# A nanobody against a Toprim domain-containing protein

The starting design is a 126-residue nanobody (VHH) that has no reliable predicted position on its target, a Toprim domain-containing protein from Candidatus Woesearchaeota. All structures and effects on binding here are a prediction model's estimates, and none is measured.

Target sequence: MVAVEDKVFVEDALMRLRDSGMLVIVEGPKDEVALRALGIERVVHLRGNLVLFSEQVAAVADEVALLTDLDAEGKKLYGQLSQHLSRNGVRVDNKFRNVLFRHSTLRQIEGMVGYLGRNATD

Starting design: QVQLQESGGGLVQAGGSLRLSCAASERIFRRYTMGWFRQGPGKEREFAAAILRKGDITYYADSVKGRFTISRDNDKNTVYLQMNSLKPDDTAVYYCAAGDYIAVDGLTEGFRPNYWGQGTQVTVSS

Predicted structure:
């Protein structure tokens, strides 16, 4: 059960992420679609080998937000990708990810639109 | 209001050269990979060239390699496409584009433009 104030924290953190203009990295194309629907302008999904992917990210960004899924497999992937990005000089911002852990029950990034938007009634 | 503005299109004879320019807002130019797409008559828009934000790394579609050169002028927030040895098949509307570009495994499919110019016509006559 997610309290009303928890969703306020998530929505505020999402607004801050959106306004930052930071490149956001997600696991797959459905996650990318979800974040674009929420107004995230700069989002890409993981493709290919993590080492090569991290090198390519470093060519285009100094700082990223990394949003793998929040389940056990997504946490492992987060750790692996964070290490490769840091080795290439890319800073990984985890502010929004931490808010999701602290203030949500969301585990699959692709579900974020439903999590946030389906509570609005018309 | 206009975030990407192309110029330099026109009519040119086969074998000739033309240089396209794309002026970008500072925000877009500073943040994104810049590139060019083109759309020939009756064809889908296709990737032509990109230049990454950092390090002047460039990518080209096979159809233009060796003939086209993309470059950037950071002082003018401008990207150029130098087109040499032009062919009638190069006739197209050329679009400046900005977005993220992750070229994993050497593939060009990773260019996801967020912004597009209005396009400039290039016509190559026989």
């Amino acid at each position: 059960m997610v309290a009303v104030e928890d969703k306020v924290f998530v929505e505020d953190a999402l607004m801050r992420l959106r306004d930052s203009g930071m490149l956001v990295i997600v696991e797959g194309p459905k996650d990318e679609v979800a974040l674009r629907a929420l107004g995230i302008e700069r989002v890409v999904h993981l493709r290919g080998n993590l080492v090569l992917f991290s090198e390519q990210v470093a060519a285009v960004a100094d700082e990223v937000a990394l949003l793998t899924d929040l389940d056990a497999e997504g946490k492992k992937l987060y750790g692996q990708l964070s290490q490769h990005l840091s080795r290439n000089g890319v800073r990984v911002d985890n502010k929004f990810r931490n808010v999701l852990f602290r203030h949500s029950t969301l585990r699959q990034i692709e579900g974020m639109v439903g999590y946030l938007g389906r509570n609005a009634t018309d | 209001q206009v975030q990407l503005q192309e110029s330099g299109g026109g009519l040119v004879q086969a074998g000739g050269s033309l240089r396209l320019s794309c002026a970008a807002s500072e925000r877009i130019f500073r943040r994104y990979t810049m590139g060019w797409f083109r759309q020939g008559p009756g064809k889908e828009r296709e990737f032509a060239a990109a230049i990454l934000r950092k390090g002047d790394i460039t990518y080209y579609a096979d159809s233009v390699k060796g003939r086209f050169t993309i470059s950037r002028d950071n002082d003018k927030n401008t990207v150029y496409l130098q087109m040499n040895s032009l062919k009638p098949d190069d006739t197209a509307v050329y679009y400046c584009a900005a977005g993220d570009y992750i070229a994993v495994d050497g593939l060009t499919e990773g260019f996801r433009p967020n912004y597009w110019g209005q396009g400039t016509q290039v016509t190559v006559s026989s």

Numbering runs sequentially along each chain and follows no antibody scheme. Mutations are always in the nanobody, and each step is compared with the current lead, the best design up to that point.

## The CDR3 loop and CDR1 position 32

For the L107S+R112K variant, binding to the target probably improves. A defined pose appears, with S107 grazing target R47 and K112 grazing target H45. Such faint CDR3 contacts do not explain the gain, and neither mutation is tested alone. This variant becomes the current lead.

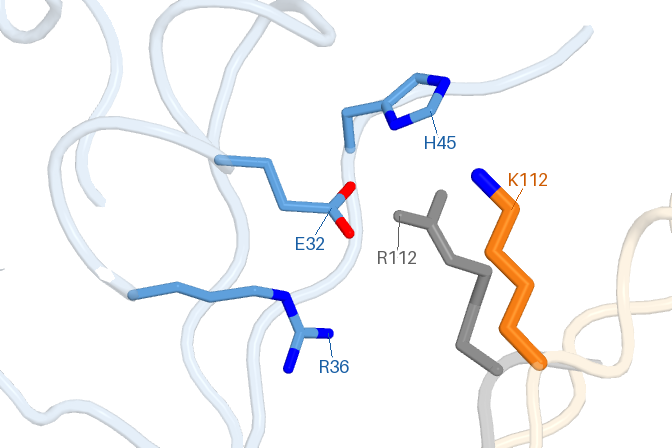
R112K near target E32, R36 and H45, with the old side chain gray, the new one orange and target residues blue. In every panel, a dashed line is a polar contact in that particular model; the text follows the consensus of the predictions, so the two can differ.

For the D100W+A103E variant, the predicted strength of binding shrinks sharply. In the lead, CDR3 residue D100 forms a salt bridge with target R42 and rests against target L23, while A103 only brushes target Q56. The variant has no dependable pose. Trading a small acid for a bulky, neutral ring is a plausible cause, though A103E may contribute.

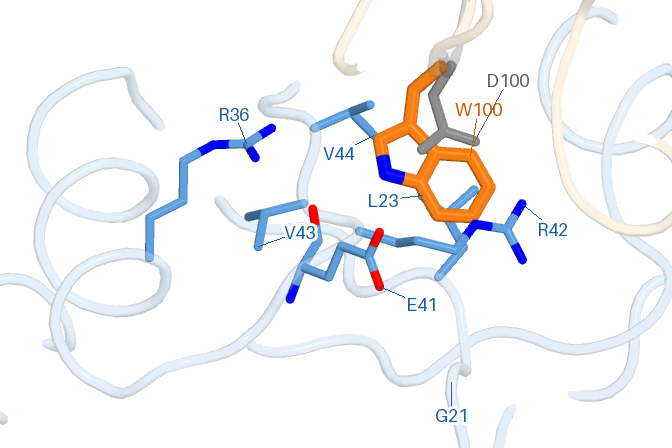
D100W, laid onto the earlier design's pose, with target L23, E41, R42 and V44.

The Y32N variant is predicted to be a much weaker binder than the current lead. In CDR1, Y32 hydrogen-bonds to target E41 and lies against target R42, but with asparagine the model cannot place the nanobody reliably. Asparagine can still form hydrogen bonds, so what it lacks is probably the ring's reach and broad surface.

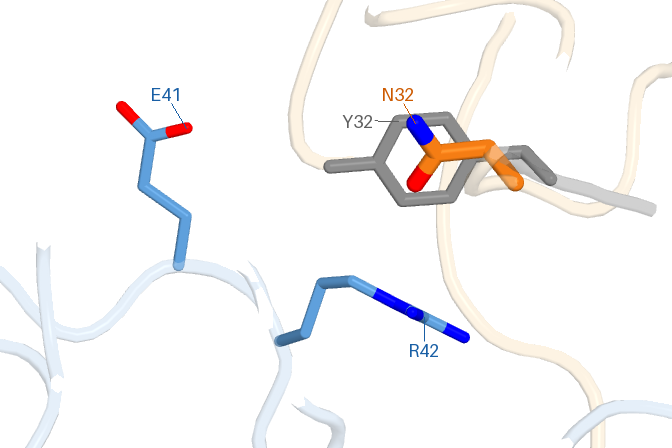
Y32N beside target E41 and R42.

Judged against the current lead, D100T confers diminished predicted binding. Threonine is close to aspartate in size but uncharged, so it cannot form the salt bridge with target R42, and the pose becomes uncertain. As a single mutation, it suggests that the negative charge at position 100 matters.

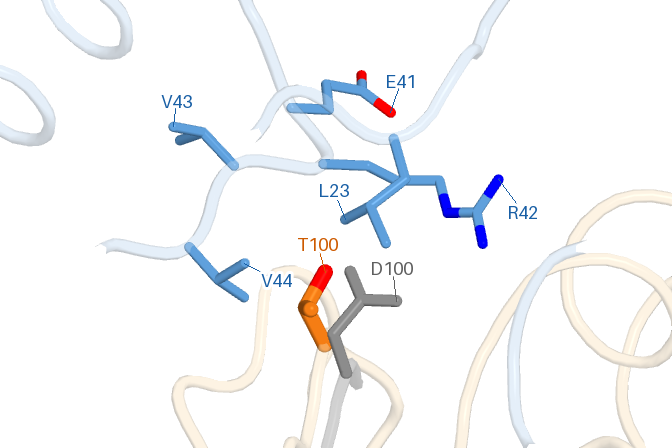
D100T with target L23, R42 and V44.

The next change is I102L+G110L, and the computed verdict is strongly destabilizing for binding. In the lead, CDR3 residue I102 nestles against target V44, F53, Q56 and V57, a mostly hydrophobic patch, while G110 just reaches target R47. No clear pose survives. Leucine's different branching may fit the patch poorly, or the added bulk at 110 may disturb the loop. The nanobody keeps I102 and G110.

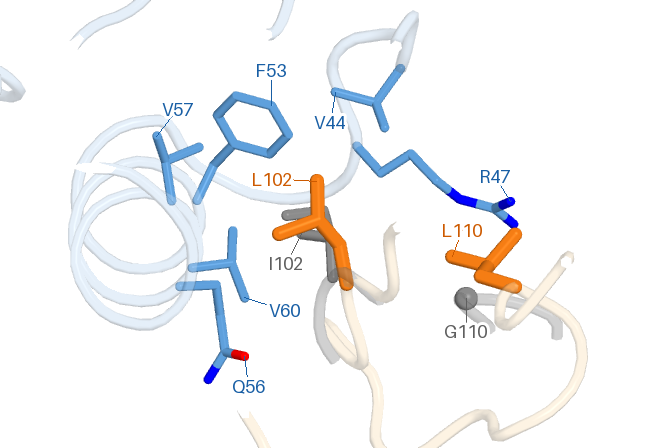
I102L and G110L with target V44, R47, F53, Q56 and V57.

## CDR1 and the target's E41–R42 segment

For the R31T+E109D variant, binding probably improves. R31 holds a positive charge close to target R42. Threonine removes that likely repulsion while keeping the packing and the backbone hydrogen bond to R42. In CDR3, E109 hardly meets target R47, whereas D109 forms a salt bridge with it. CDR2 also gains contacts, R53 with target V60 and K54 with target A61. Either mutation could account for the improvement, and both are carried forward.

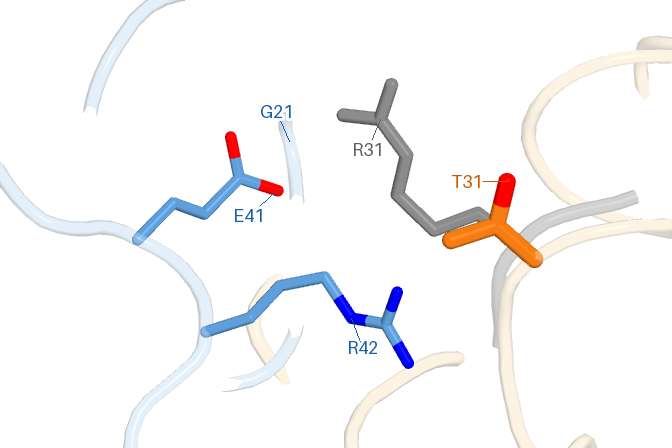
R31T with target G21, E41 and R42.

For the Y32L variant, the expected strength of binding shrinks. Leucine still lies against target R42 but cannot make tyrosine's hydrogen bond to target E41. Nanobody N114 gains a hydrogen bond to the E41 backbone, yet T31 loses its packing on target R42, and R53 on target V60. A hydrophobic side chain alone seems insufficient here, and Y32 stays.

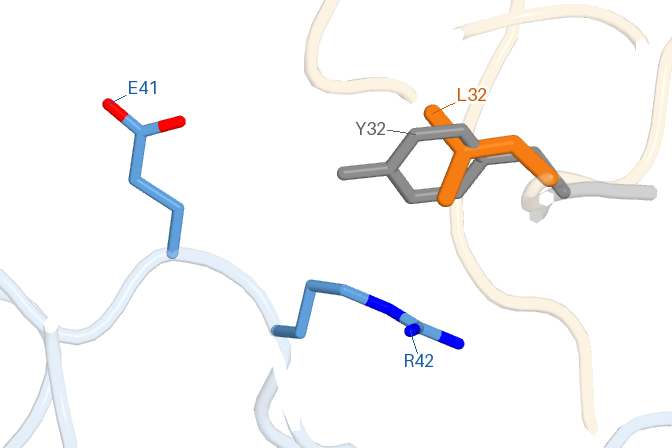
Y32L beside target E41 and R42.

The T33S+T108P variant is modelled as a stronger binder than the current lead, and replaces it. CDR1 position 33 only skims target V60 before and after, and CDR3 position 108 makes no consistent contact either way. Elsewhere, I102 gains a backbone hydrogen bond to target R47, while D109 loses its salt bridge to that arginine and K54 its hydrogen bond to the backbone of target A61. Proline may stiffen CDR3 usefully, but the contacts give no clear explanation.

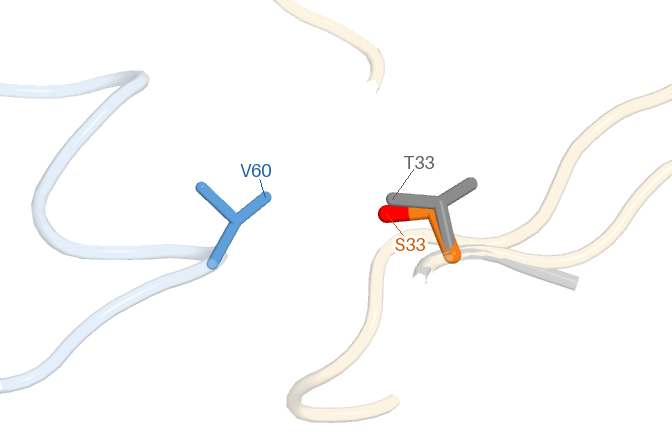
T33S near target V60.

Judged against the current lead, Y32F confers improved predicted binding. Removing the hydroxyl ends the hydrogen bond to target E41, but the ring now lies against both E41 and R42. Nanobody R27 gains a salt bridge with E41, although nanobody R53 moves near the like charge of R42. Taken with the asparagine and leucine results, this suggests that the aromatic ring is what counts and the hydroxyl is dispensable. F32 joins the lead.

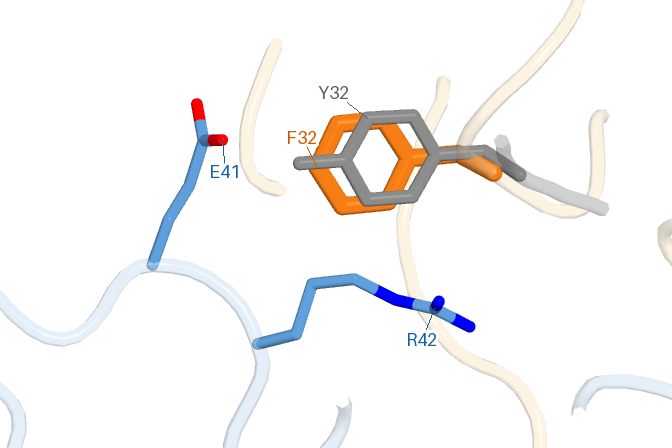
Y32F beside target E41 and R42.

## Across the three binding loops

With T31D+V104W, the computed verdict is strongly destabilizing for binding. D31 makes a backbone hydrogen bond to target R42, but it lacks threonine's packing and forms no salt bridge. In CDR3, V104 sits against target R47, L52 and F53, whereas tryptophan keeps only R47. The large ring may not fit the hydrophobic spot that valine fills, though T31D could share the blame. Nanobody R53 also leaves the vicinity of target R42, with no net benefit.

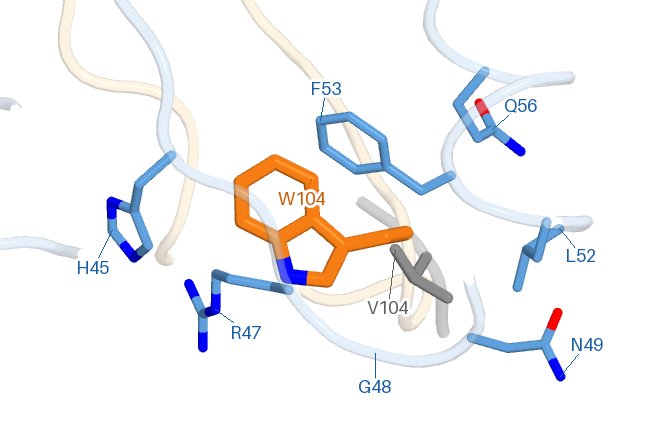
V104W with target R47, L52, F53 and Q56.

For the R27K+D100W variant, binding probably deteriorates severely. The lead has salt bridges from R27 to target E41 and from D100 to target R42, and the variant has no settled pose. Lysine keeps the positive charge, whereas tryptophan removes the negative one. That makes D100W the likelier cause, but R27K is not tested separately.

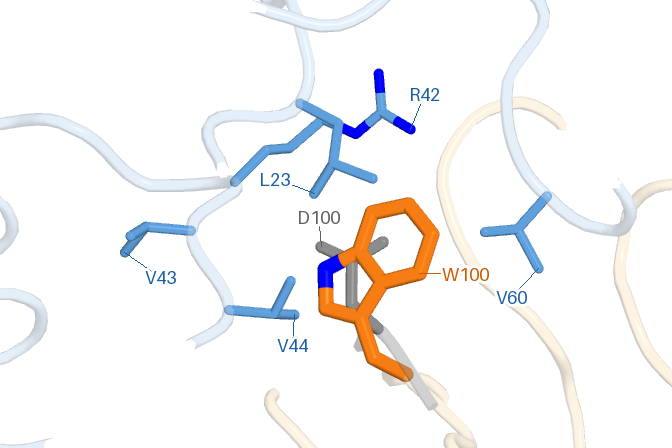
D100W with target L23, R42, V43 and V44.

For the D100N+A103F variant, the predicted strength of binding drops steeply. Here a pose remains: N100 hydrogen-bonds to the backbone of target E41 and lies against target R42 and V44, but the salt bridge is gone. F103 keeps alanine's backbone hydrogen bond to target Q56, while nanobody Y59 loses its own bond to Q56. New packing by nanobody K54 and V104 does not compensate. Asparagine nearly matches aspartate in shape, which again points to charge, although the bulk of F103 may also hurt.

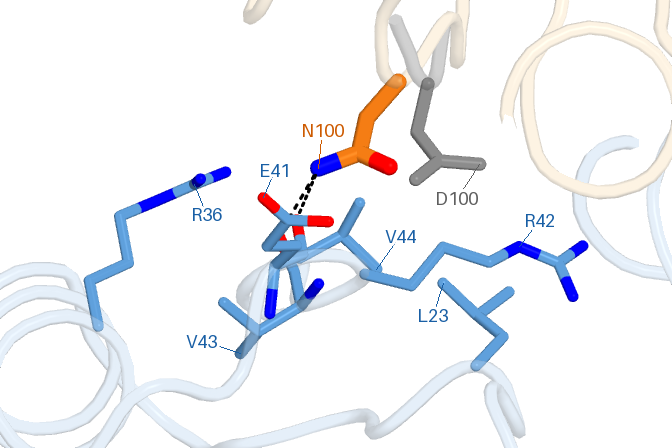
D100N with target L23, E41, R42 and V44.

The T31W+G110E variant is expected to be a stronger binder than the current lead. T31 touches only target R42, whereas W31 spreads over target D19, S20, G21, E41 and R42 and makes a backbone hydrogen bond to R42. E110, like the glycine before it, only grazes target R47. Target Q56 loses contacts with I102 and A103 but gains one with V104, and K54 gains packing on target A61. The broad tryptophan surface is the likelier source of the gain, though it is not isolated. Both mutations are kept.

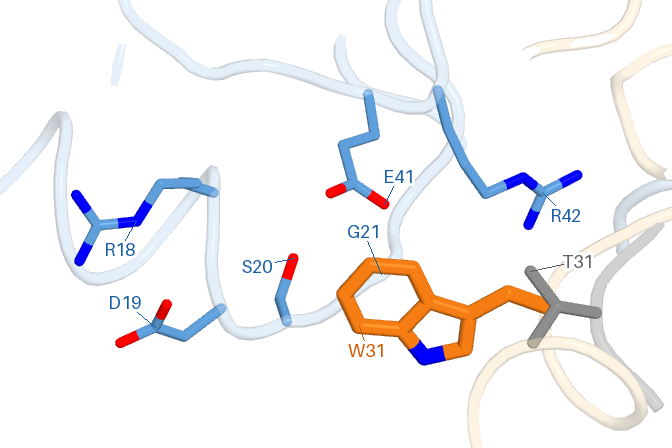
T31W with target D19, S20, G21, E41 and R42.

Judged against the current lead, R27M+R53H confers greatly diminished predicted binding. Methionine cannot keep R27's salt bridge to target E41. In CDR2, R53 lies against target V60 and hydrogen-bonds to its backbone, despite being near target R42, and the shorter histidine may not reach as far. The pose is no longer well defined, and either change could be responsible.

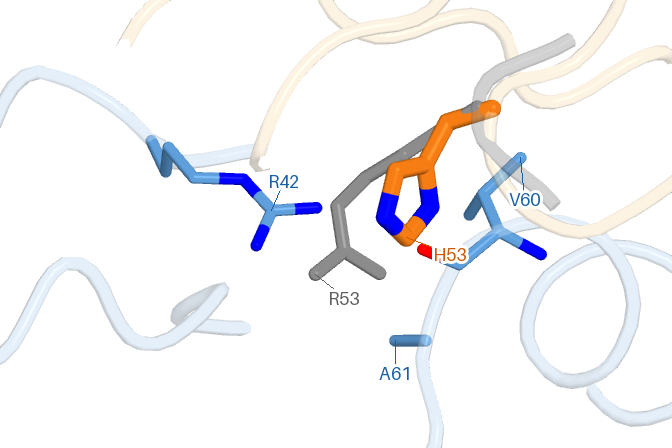
R53H with target R42, V60 and A61.

For D100L+D105W, the computed verdict is strongly destabilizing for binding. In the lead, these CDR3 aspartates form salt bridges, D100 with target R42 and D105 with target R47. Hydrophobic replacements can make neither, which plausibly explains why the model finds no reliable pose. The lead is unchanged.

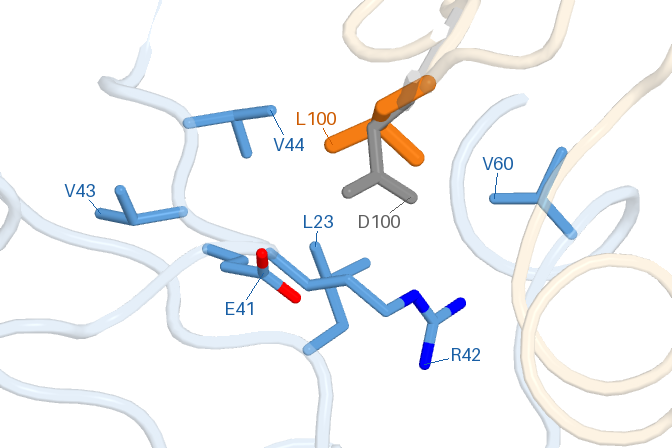
D100L with target L23, R42 and V44.

## The whole interface

The best design overall is the lead produced by T31W+G110E. Relative to the start, it carries R31W+Y32F+T33S+L107S+T108P+E109D+G110E+R112K. It has a well-defined modelled interface and is predicted to bind far better.

Final design: QVQLQESGGGLVQAGGSLRLSCAASERIFRWFSMGWFRQGPGKEREFAAAILRKGDITYYADSVKGRFTISRDNDKNTVYLQMNSLKPDDTAVYYCAAGDYIAVDGSPDEFKPNYWGQGTQVTVSS

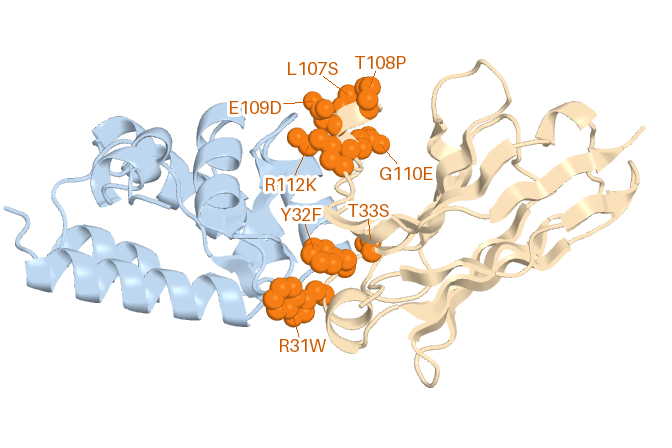
The final complex, with the target pale blue, the nanobody pale orange and side chains that differ from the start as orange spheres.

Around target E41 and R42, the predictions favor aromatic rings flanked by complementary charges. Nanobody W31 and F32 provide the surface, R27 pairs with E41, and D100 pairs with R42. N114 and Y115 add hydrogen bonds to E41.

The hydrophobic patch at target V44, L52, F53 and V57 appears to suit branched aliphatic side chains, supplied by I102 and V104. Beside it, target R47 takes a salt bridge from D105 and hydrogen bonds from S107 and the backbones of I102 and D109. At the edges, nanobody L52, R53 and K54 cover target V60, K54 pairs with target D62, and K112 pairs with target E32.

The predictions most consistently disfavor removing the acid at nanobody position 100 or the aromatic ring at 32. They also caution against leucine at 102, bulk at 104, and replacing R27, R53 or D105, although those changes are seen only alongside other mutations.